Nanobody variants against a grass cysteine proteinase inhibitor

Target, a cysteine proteinase inhibitor from Poaceae: MAEAAHGGGLRGRGVLLGGVQDAPAGRENDLETIELARFAVAEHNAKANALLEFEKLVKVRQQVVAGCMHYFTIEVKEGGAKKLYEAKVWEKAWENFKQLQEFKPAA

Starting nanobody: QVQLVESGGGSVQAGGSLRLSCAASGYTDSILVMGWFRQAPGKEREGVAALNLVEDSIYYADSVKGRFTVSLDNAKNTVYLQMNSLKPEDTALYYCAAQILEIYSPNTIDPRMYWGQGTQVTVSA

Here is the predicted structure of the unmutated complex.
């Protein structure tokens, strides 16, 4: 569907971009975004009875859904070794809602 | 640049009504969600109501359901919060907020939050 230029009222053309895209550079240092990544590690530890230690948010991608779907690459310590994990977190700001959807080792 | 301008705050007795307005301007891409947060002294900021323009749906916090109504004047780029049956616990600084999709390039997007300056609502017993 062709999208008209944005310039009308609040109910302009609906969003056509449903794919996963990179977040702007520097998002990995954003404190609120880092707290979501910490939540992902903590939630995984609780569910999997694991002992991962959050080290660093390495990469952020985003998807526009009902809210925002975050795709994080997170550096953790596991048994003293640094490892990369990928996490998928669904956030809805007004509802104070966040939910870990997926957490797995990177490649 | 994006601007959100709130109005309509003030003082009212318990049981009274107020209508807040928030006019949006300066955006070049899609507004995804627009609505209201509030923060009372010593408390965390909380979402109050939101109009989701992608899903065409409305969210209300449990504490305000049945008393507050959010609505849209699309021609004026304005969202309203009608607050009825006000209680002292509704006293707070009310912020308009909008989630606006910013497109940086074909491969980089940001559903970014923008905030108004806030308007005070005070409800006396």
């Amino acid at each position: 569907m062709a999208e008209a230029a944005h310039g009308g009222g609040l109910r302009g053309r609906g969003v056509l971009l449903g794919g996963v895209q990179d977040a702007p550079a520097g998002r990995e240092n954003d404190l609120e975004t880092i707290e979501l990544a910490r939540f992902a590690v903590a939630e995984h530890n609780a569910k999997a009875n694991a002992l991962l230690e959050f080290e660093k948010l390495v990469k952020v991608r985003q998807q526009v859904v009902a809210g925002c779907m975050h795709y994080f690459t997170i550096e953790v310590k596991e048994g003293g070794a640094k490892k990369l994990y990928e996490a998928k977190v669904w956030e809805k700001a007004w509802e104070n809602f966040k939910q870990l959807q997926e957490f797995k080792p990177a490649a | 640049q994006v601007q959100l301008v709130e109005s309509g705050g003030g003082s009212v007795q318990a049981g009274g009504s107020l209508r807040l307005s928030c006019a949006a301007s300066g955006y070049t891409d899609s507004i995804l969600v627009m609505g209201w947060f509030r923060q009372a002294p010593g408390k965390e900021r909380e979402g109050v109501a939101a109009l989701n323009l992608v899903e065409d749906s409305i969210y209300y916090a449990d504490s305000v359901k049945g008393r507050f109504t959010v609505s849209l004047d699309n021609a004026k780029n304005t969202v309203y919060l009608q607050m009825n049956s006000l209680k002292p616990e509704d006293t707070a600084l009310y912020y308009c907020a909008a989630q606006i999709l910013e497109i940086y390039s074909p491969n980089t997007i940001d559903p970014r939050m923008y905030w108004g300056q806030g308007t005070q609502v005070t409800v006396s017993a």

All structures and binding outcomes here were predicted by computation, and none was measured. Numbering is sequential along each chain, with no antibody scheme, and residues belong to the binder unless marked as the target's.

The starting site had three parts. Helical target Trp94 lay among the binder's Val33, Phe37, Ala50, Tyr59, Ala97 and Met113, hydrogen bonded to the backbone of Trp36 and Ala49. CDR3 ran along target loop residues Gln21 to Pro24 and reached target Arg27, Gln62 and Val64. CDR1, CDR2 and framework residues gathered around target Leu10 in the N-terminal loop.

Variant 1. Ser30Thr/Ala97Ile/Asn107Glu was predicted to lose affinity relative to the starting design. Ser30 had only grazed the target, Ala97 had lain against target Trp94, and Asn107 had paired backbones with target Asp22. The variant could not be placed reliably. Isoleucine may have crowded the tryptophan, but its effect was not isolated.

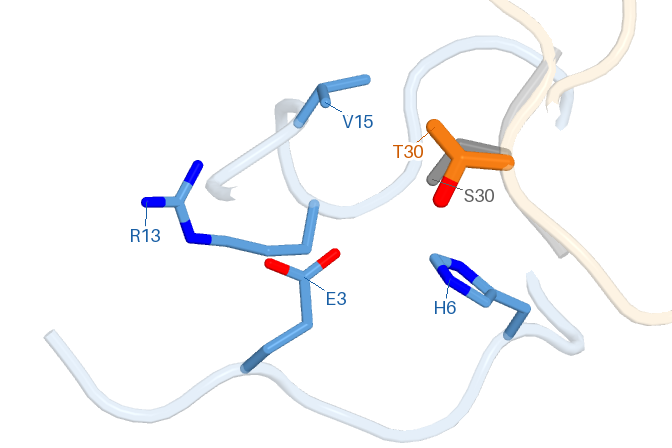
Ser30Thr overlaid on the earlier pose near target His6, Arg13 and Val15, with the old side chain gray, the new one orange and target residues blue. Each close-up shows one of several predicted models, with close polar atoms joined by dashes; the discussion ignores those that don't recur across predictions.

Variant 2. Ala50Phe/Glu55Leu, computed against the starting design, came out negative for binding. In CDR2, Ala50 had touched target Trp94 and Glu55 target Ala66. No dependable pose emerged, possibly because a phenyl ring needed more room beside the tryptophan than a methyl group did.

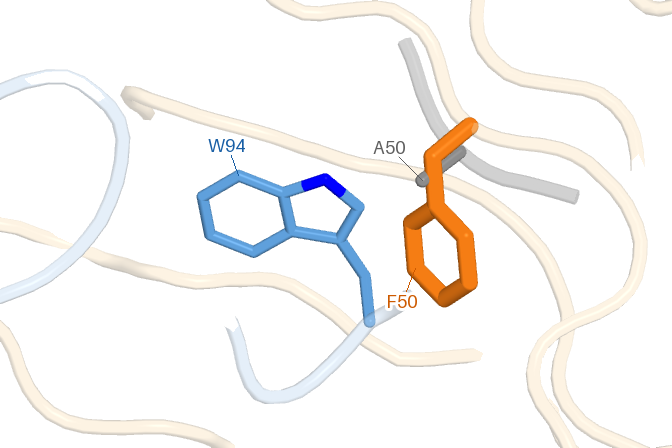
Ala50Phe beside target Trp94.

Variant 3. Versus the starting design, Leu53Val/Pro106Phe was probably about as good a binder, and it was not kept. The shorter valine in CDR2 lost target Leu10, while position 106 still only brushed target Gln21. The pose shifted, bringing Ile109 onto target Val15 but breaking other contacts, including Asp56's salt bridge to target Arg11. Those contacts appeared replaceable.

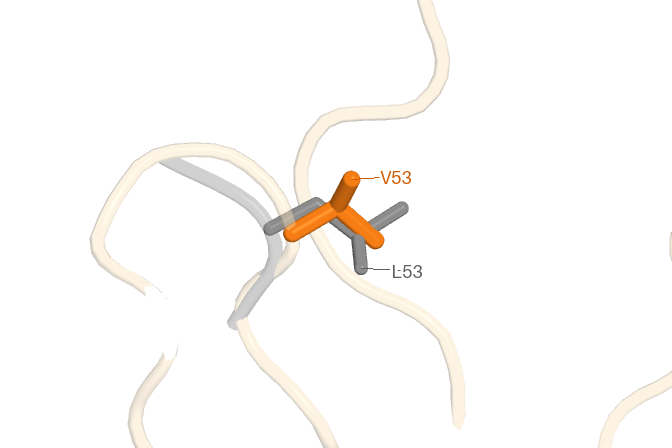
Leu53Val with the old binder overlaid on the new pose and no target residue near enough to draw.

Variant 4. The predicted grip of Ser30Gly/Asn52Asp was tighter than before. Position 30 in CDR1 traded faint contacts with target His6, Arg13 and Val15 for one with target Gly9, and position 52 lost its light touch on target Ala66. In the shifted pose, Leu101 met target Leu10 as Ile31 and Met34 left it, and Asp56's salt bridge broke. These contacts did not explain the gain, though glycine may have let CDR1 relax. Both mutations were carried forward.

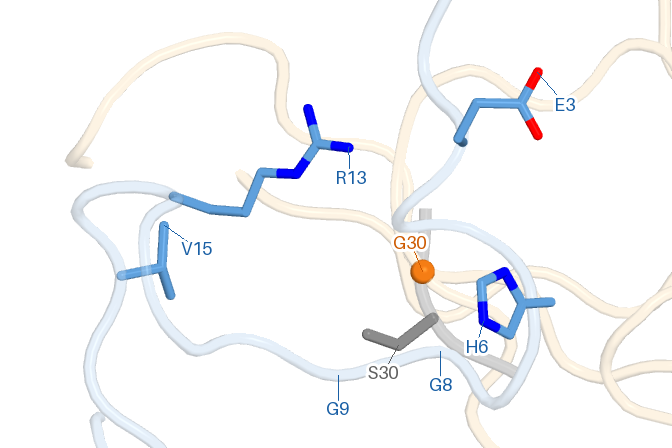
Ser30Gly near target His6, Gly9, Arg13 and Val15.

Variant 5. Ile31Leu/Gly35Ser/Asp110Asn was expected to lose affinity against the best design so far, variant 4. Ile31 and Gly35 had made only marginal contacts, whereas Asp110 in CDR3 had rested on target Pro24 and formed a salt bridge with target Arg27. Removing that charge was a plausible cost, although the new pose was too uncertain to tell.

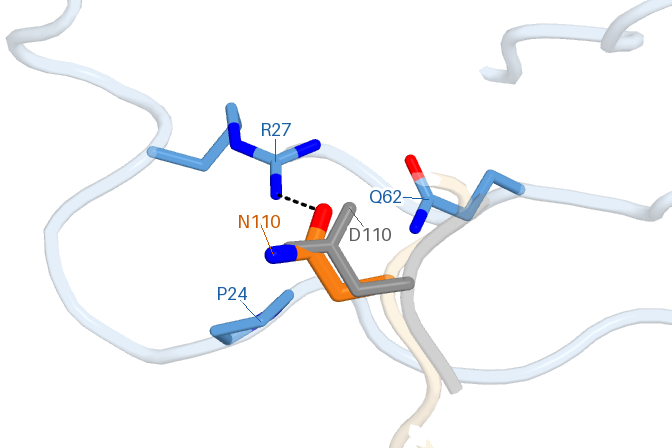
Asp110Asn with target Pro24, Arg27 and Gln62.

Variant 6. Computed against variant 4, Gly35Ser/Thr108Arg was strongly negative for binding. Gly35 had sat just within reach of target Trp94, and Thr108 against target Pro24. With no reliable pose, crowding by either larger side chain remained a conjecture.

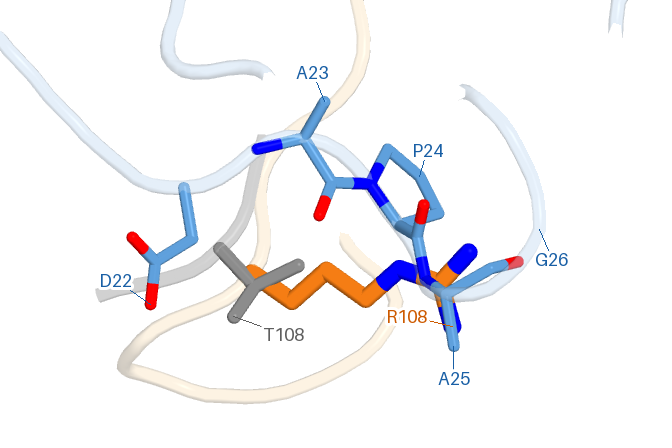
Thr108Arg overlaid on the earlier pose beside target Asp22 to Gly26.

Variant 7. Versus variant 4, Ile31Val/Asp110Leu was predicted to be much the weaker binder. Ile31 had only skimmed the target's N-terminal loop, while leucine at 110 could not replace aspartate's charge pairing with target Arg27. The complex was unresolved, but this second loss suggested that the acid mattered.

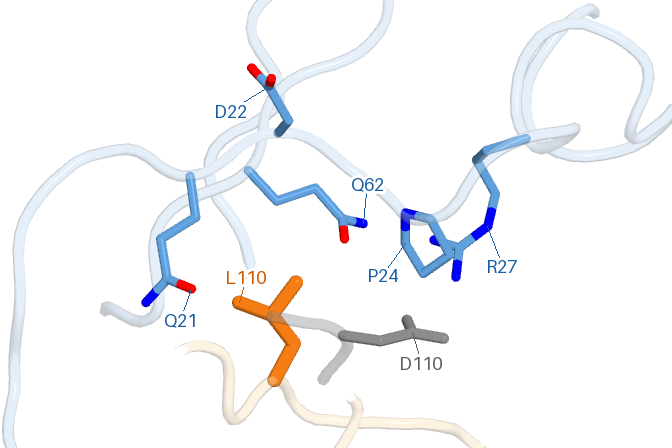
Asp110Leu near target Pro24, Arg27 and Gln62.

Variant 8. The modelled grip of Leu53Ile/Leu101Phe was far looser than that of variant 4. Leu53 had contacted target Gly7, and Leu101 in CDR3 target Leu10. Both replacements stayed hydrophobic, so altered shape was the likelier problem, but no trustworthy pose showed it.

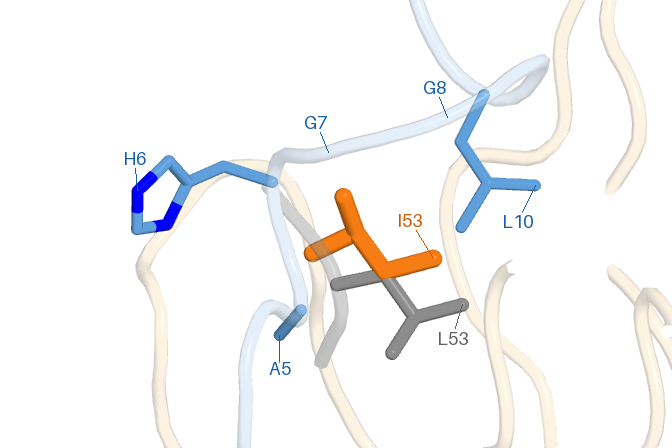
Leu53Ile near target Gly7, Gly8 and Leu10.

Variant 9. Met34Trp/Leu101Phe/Ile103Tyr was predicted to lose affinity relative to variant 4. Met34 had scarcely reached target Trp94, while Leu101 had covered target Leu10 and Ile103 target Arg13 and Val15. The three aromatic rings may have been too bulky, though their placement was uncertain.

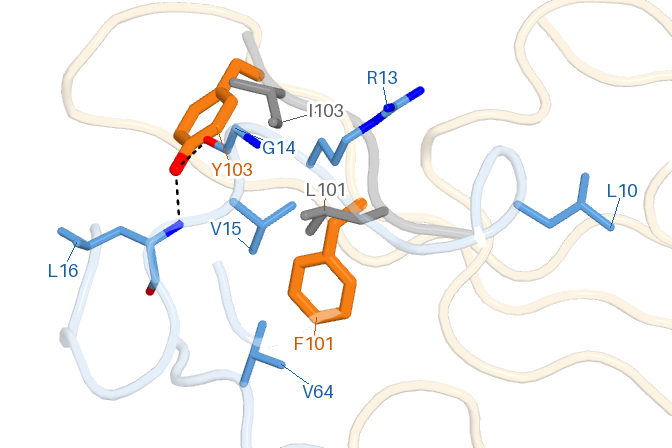
Ile103Tyr and Leu101Phe near target Leu10, Arg13 and Val15.

Variant 10. Asp29Glu/Leu101Arg/Ile109Leu, computed against variant 4, was negative for binding. Asp29 had formed a salt bridge with target Arg13, and Ile109 had lain on target Val15 and Gln21. Arginine put a charge where leucine had met target Leu10, but without a settled pose the two conservative mutations could not be cleared.

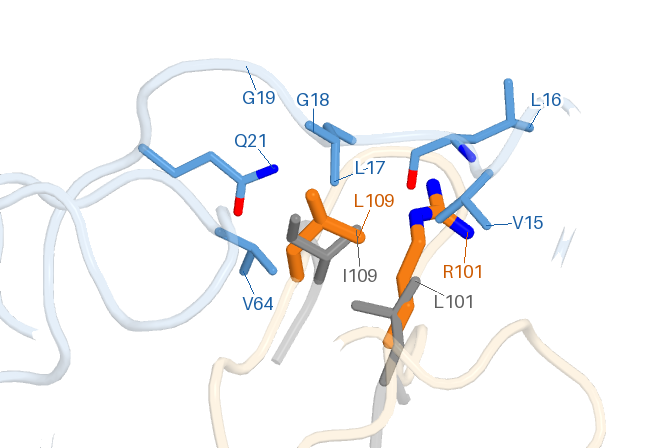
Ile109Leu and Leu101Arg near target Val15, Gln21 and Val64.

Variant 11. Versus variant 4, Tyr27Val/Leu32Glu was predicted to be the weaker binder. In CDR1, Tyr27 had hydrogen bonded to the backbone of target Ala5, and Leu32 had touched target Leu10 and Val64. The new contacts could not be assigned. Losing the tyrosine or placing a carboxylate against that nonpolar patch could each have been costly.

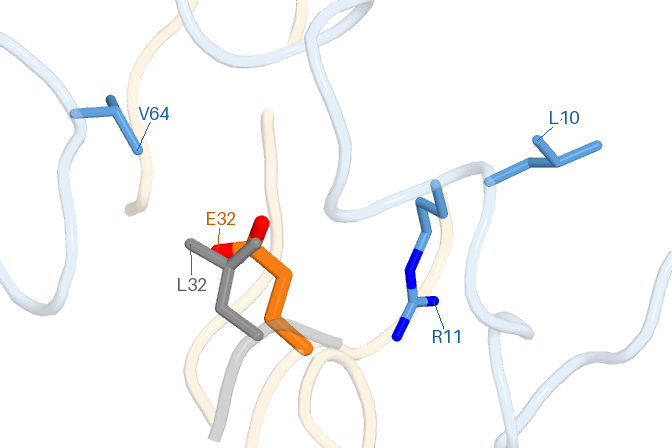
Leu32Glu with target Leu10, Arg11 and Val64.

Variant 12. The predicted grip of Gln99Glu/Glu102Asn/Pro111Ile, all in CDR3, was far tighter than that of variant 4. Position 99 stayed marginal and 102 still had no steady contact. Ile111 kept proline's packing on target Gln62 and Val64, added target Cys68, and hydrogen bonded through its backbone to target Arg27 and Gln62. As the pose shifted, Arg112 formed a salt bridge with target Asp30, Val54 reached target Val64 and Met113 target Ala93, while Leu101 left target Leu10. Replacing proline frees a backbone NH and loosens the chain, a plausible explanation that was never tested alone. All three mutations were carried forward.

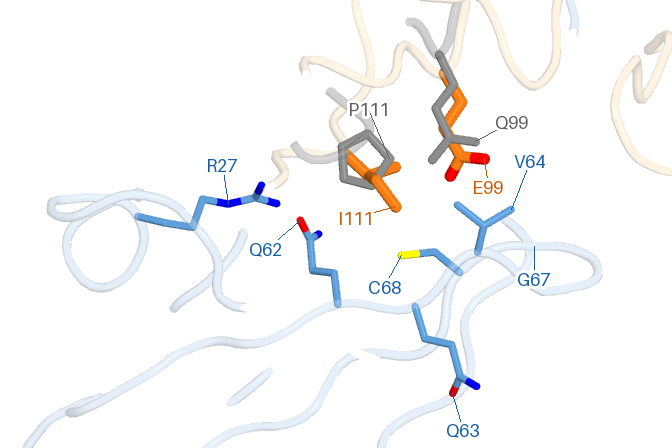
Pro111Ile and Gln99Glu with target Arg27, Gln62, Val64 and Cys68.

Variant 13. Asp29Ile/Ile109Lys was expected to lose much affinity against the best design so far, now variant 12. Position 29 remained peripheral. In a shifted pose, Lys109 kept the backbone pairing with target Asp22 and added hydrogen bonds to target Gln21 and the backbone of target Leu17 and Gly19. The contacts did not explain the loss; perhaps the new bonds failed to repay the cost of stripping water from lysine.

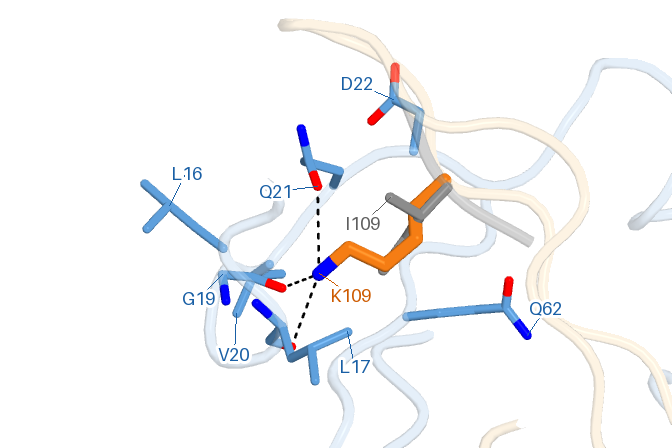
Ile109Lys with target Leu17, Gly19, Gln21 and Asp22.

Variant 14. Computed against variant 12, Gly35Asn/Tyr59Leu/Leu101Tyr was strongly negative for binding. Leu101 had lacked a steady partner, but Gly35 had bordered target Trp94 and Tyr59 had covered target Trp94 and Glu95. No convincing pose was found, and disruption of the tryptophan pocket was one possible cause.

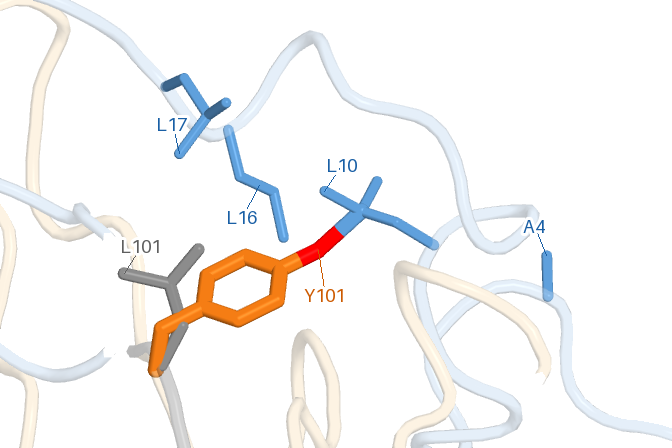
Leu101Tyr near target Ala4, Leu10, Leu16 and Leu17.

Variant 15. Versus variant 12, Gly35Leu/Tyr104Val was predicted to be a far weaker binder. Leu35 pressed on target Trp94, which glycine had hardly touched, but that tryptophan's hydrogen bonds to the Trp36 and Ala49 backbone disappeared. Val104 kept little of tyrosine's contact with target Pro24. Leucine may have unseated the tryptophan, and contacts gained elsewhere apparently did not compensate.

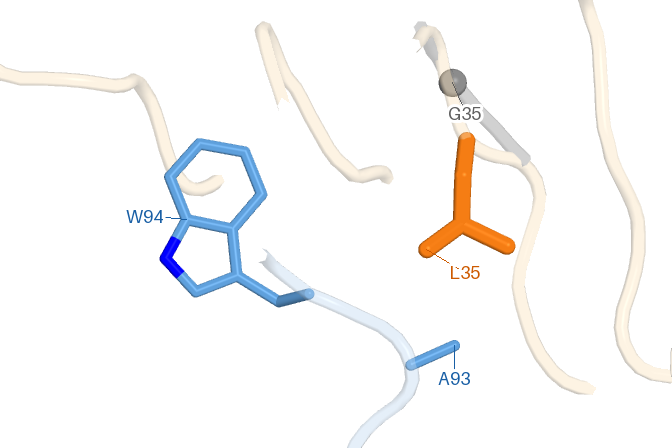
Gly35Leu beside target Ala93 and Trp94.

Variant 16. The modelled grip of Leu101Ala/Tyr104Phe was about the same as that of variant 12, which was retained. Position 101 had no steady contact before or after, and Phe104 lay on target Pro24 as tyrosine had. The ring seemed sufficient without its hydroxyl.

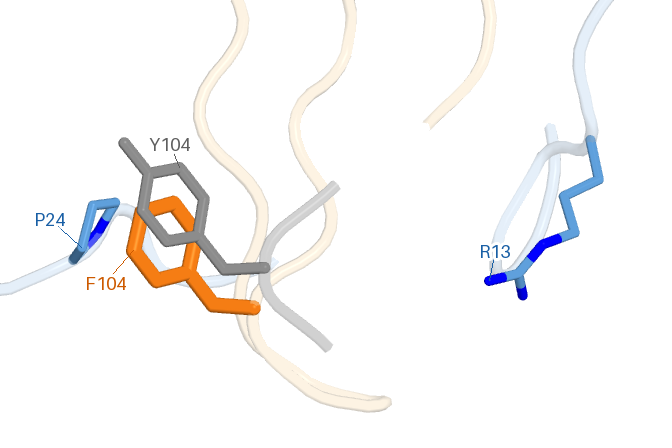
Tyr104Phe with target Arg13 and Pro24.

Variant 17. Tyr59Gly/Ile111Arg was predicted to lose much of variant 12's affinity. Gly59 gave up the packing on target Trp94 and Glu95. Although Glu99 gained a hydrogen bond to that tryptophan, Trp36 and Ala49 lost theirs. Arg111 kept its backbone bonds and added bonds to the backbone of target Val65 and Gly67, but both it and Leu32 lost target Val64. The new polar contacts seemed a poor exchange for the packing.

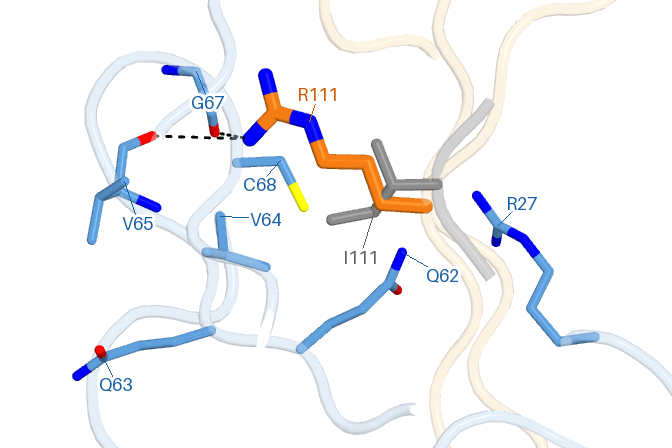
Ile111Arg with target Arg27, Gln62, Val64, Val65 and Gly67.

The best design overall was variant 12, which carried Ser30Gly/Asn52Asp/Gln99Glu/Glu102Asn/Pro111Ile. It was predicted to bind far better than the start, with moderate confidence in its interface.

Final nanobody: QVQLVESGGGSVQAGGSLRLSCAASGYTDGILVMGWFRQAPGKEREGVAALDLVEDSIYYADSVKGRFTVSLDNAKNTVYLQMNSLKPEDTALYYCAAEILNIYSPNTIDIRMYWGQGTQVTVSA

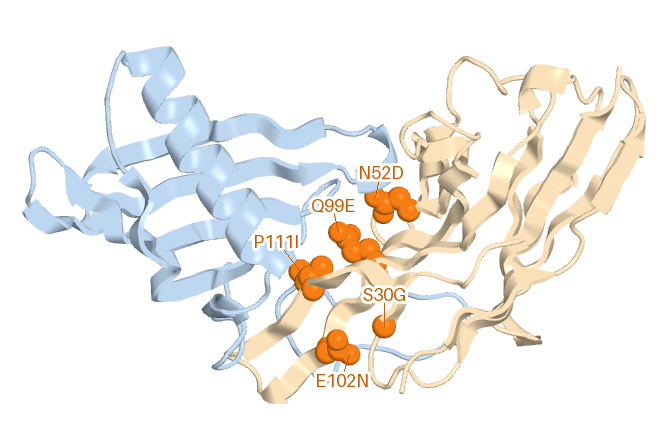
The final complex, with the target pale blue, the binder pale orange and side chains that differ from the start as orange spheres.

The predictions favored a pocket for target Trp94 with small residues at 35, 50 and 97, hydrophobic or aromatic walls from Val33, Phe37, Tyr59 and Met113, and intact backbone bonds at Trp36 and Ala49. In CDR3 they favored an aromatic ring at 104 against target Pro24, backbone pairing of 107 and 109 with target Asp22, and Asp110 and Arg112 opposite target Arg27 and Asp30, respectively. They also favored nonpolar side chains at 32, 109 and 111, with isoleucine over proline at 111 beside target Gln62, Val64 and Cys68. Contacts with the target's N-terminal loop appeared more exchangeable.

Because mutations always came in groups, these preferences remained inferences. The predictions argued against filling the tryptophan pocket, trimming Tyr59, neutralizing Asp110, or trading hydrophobic packing for a charged side chain, even one that added hydrogen bonds.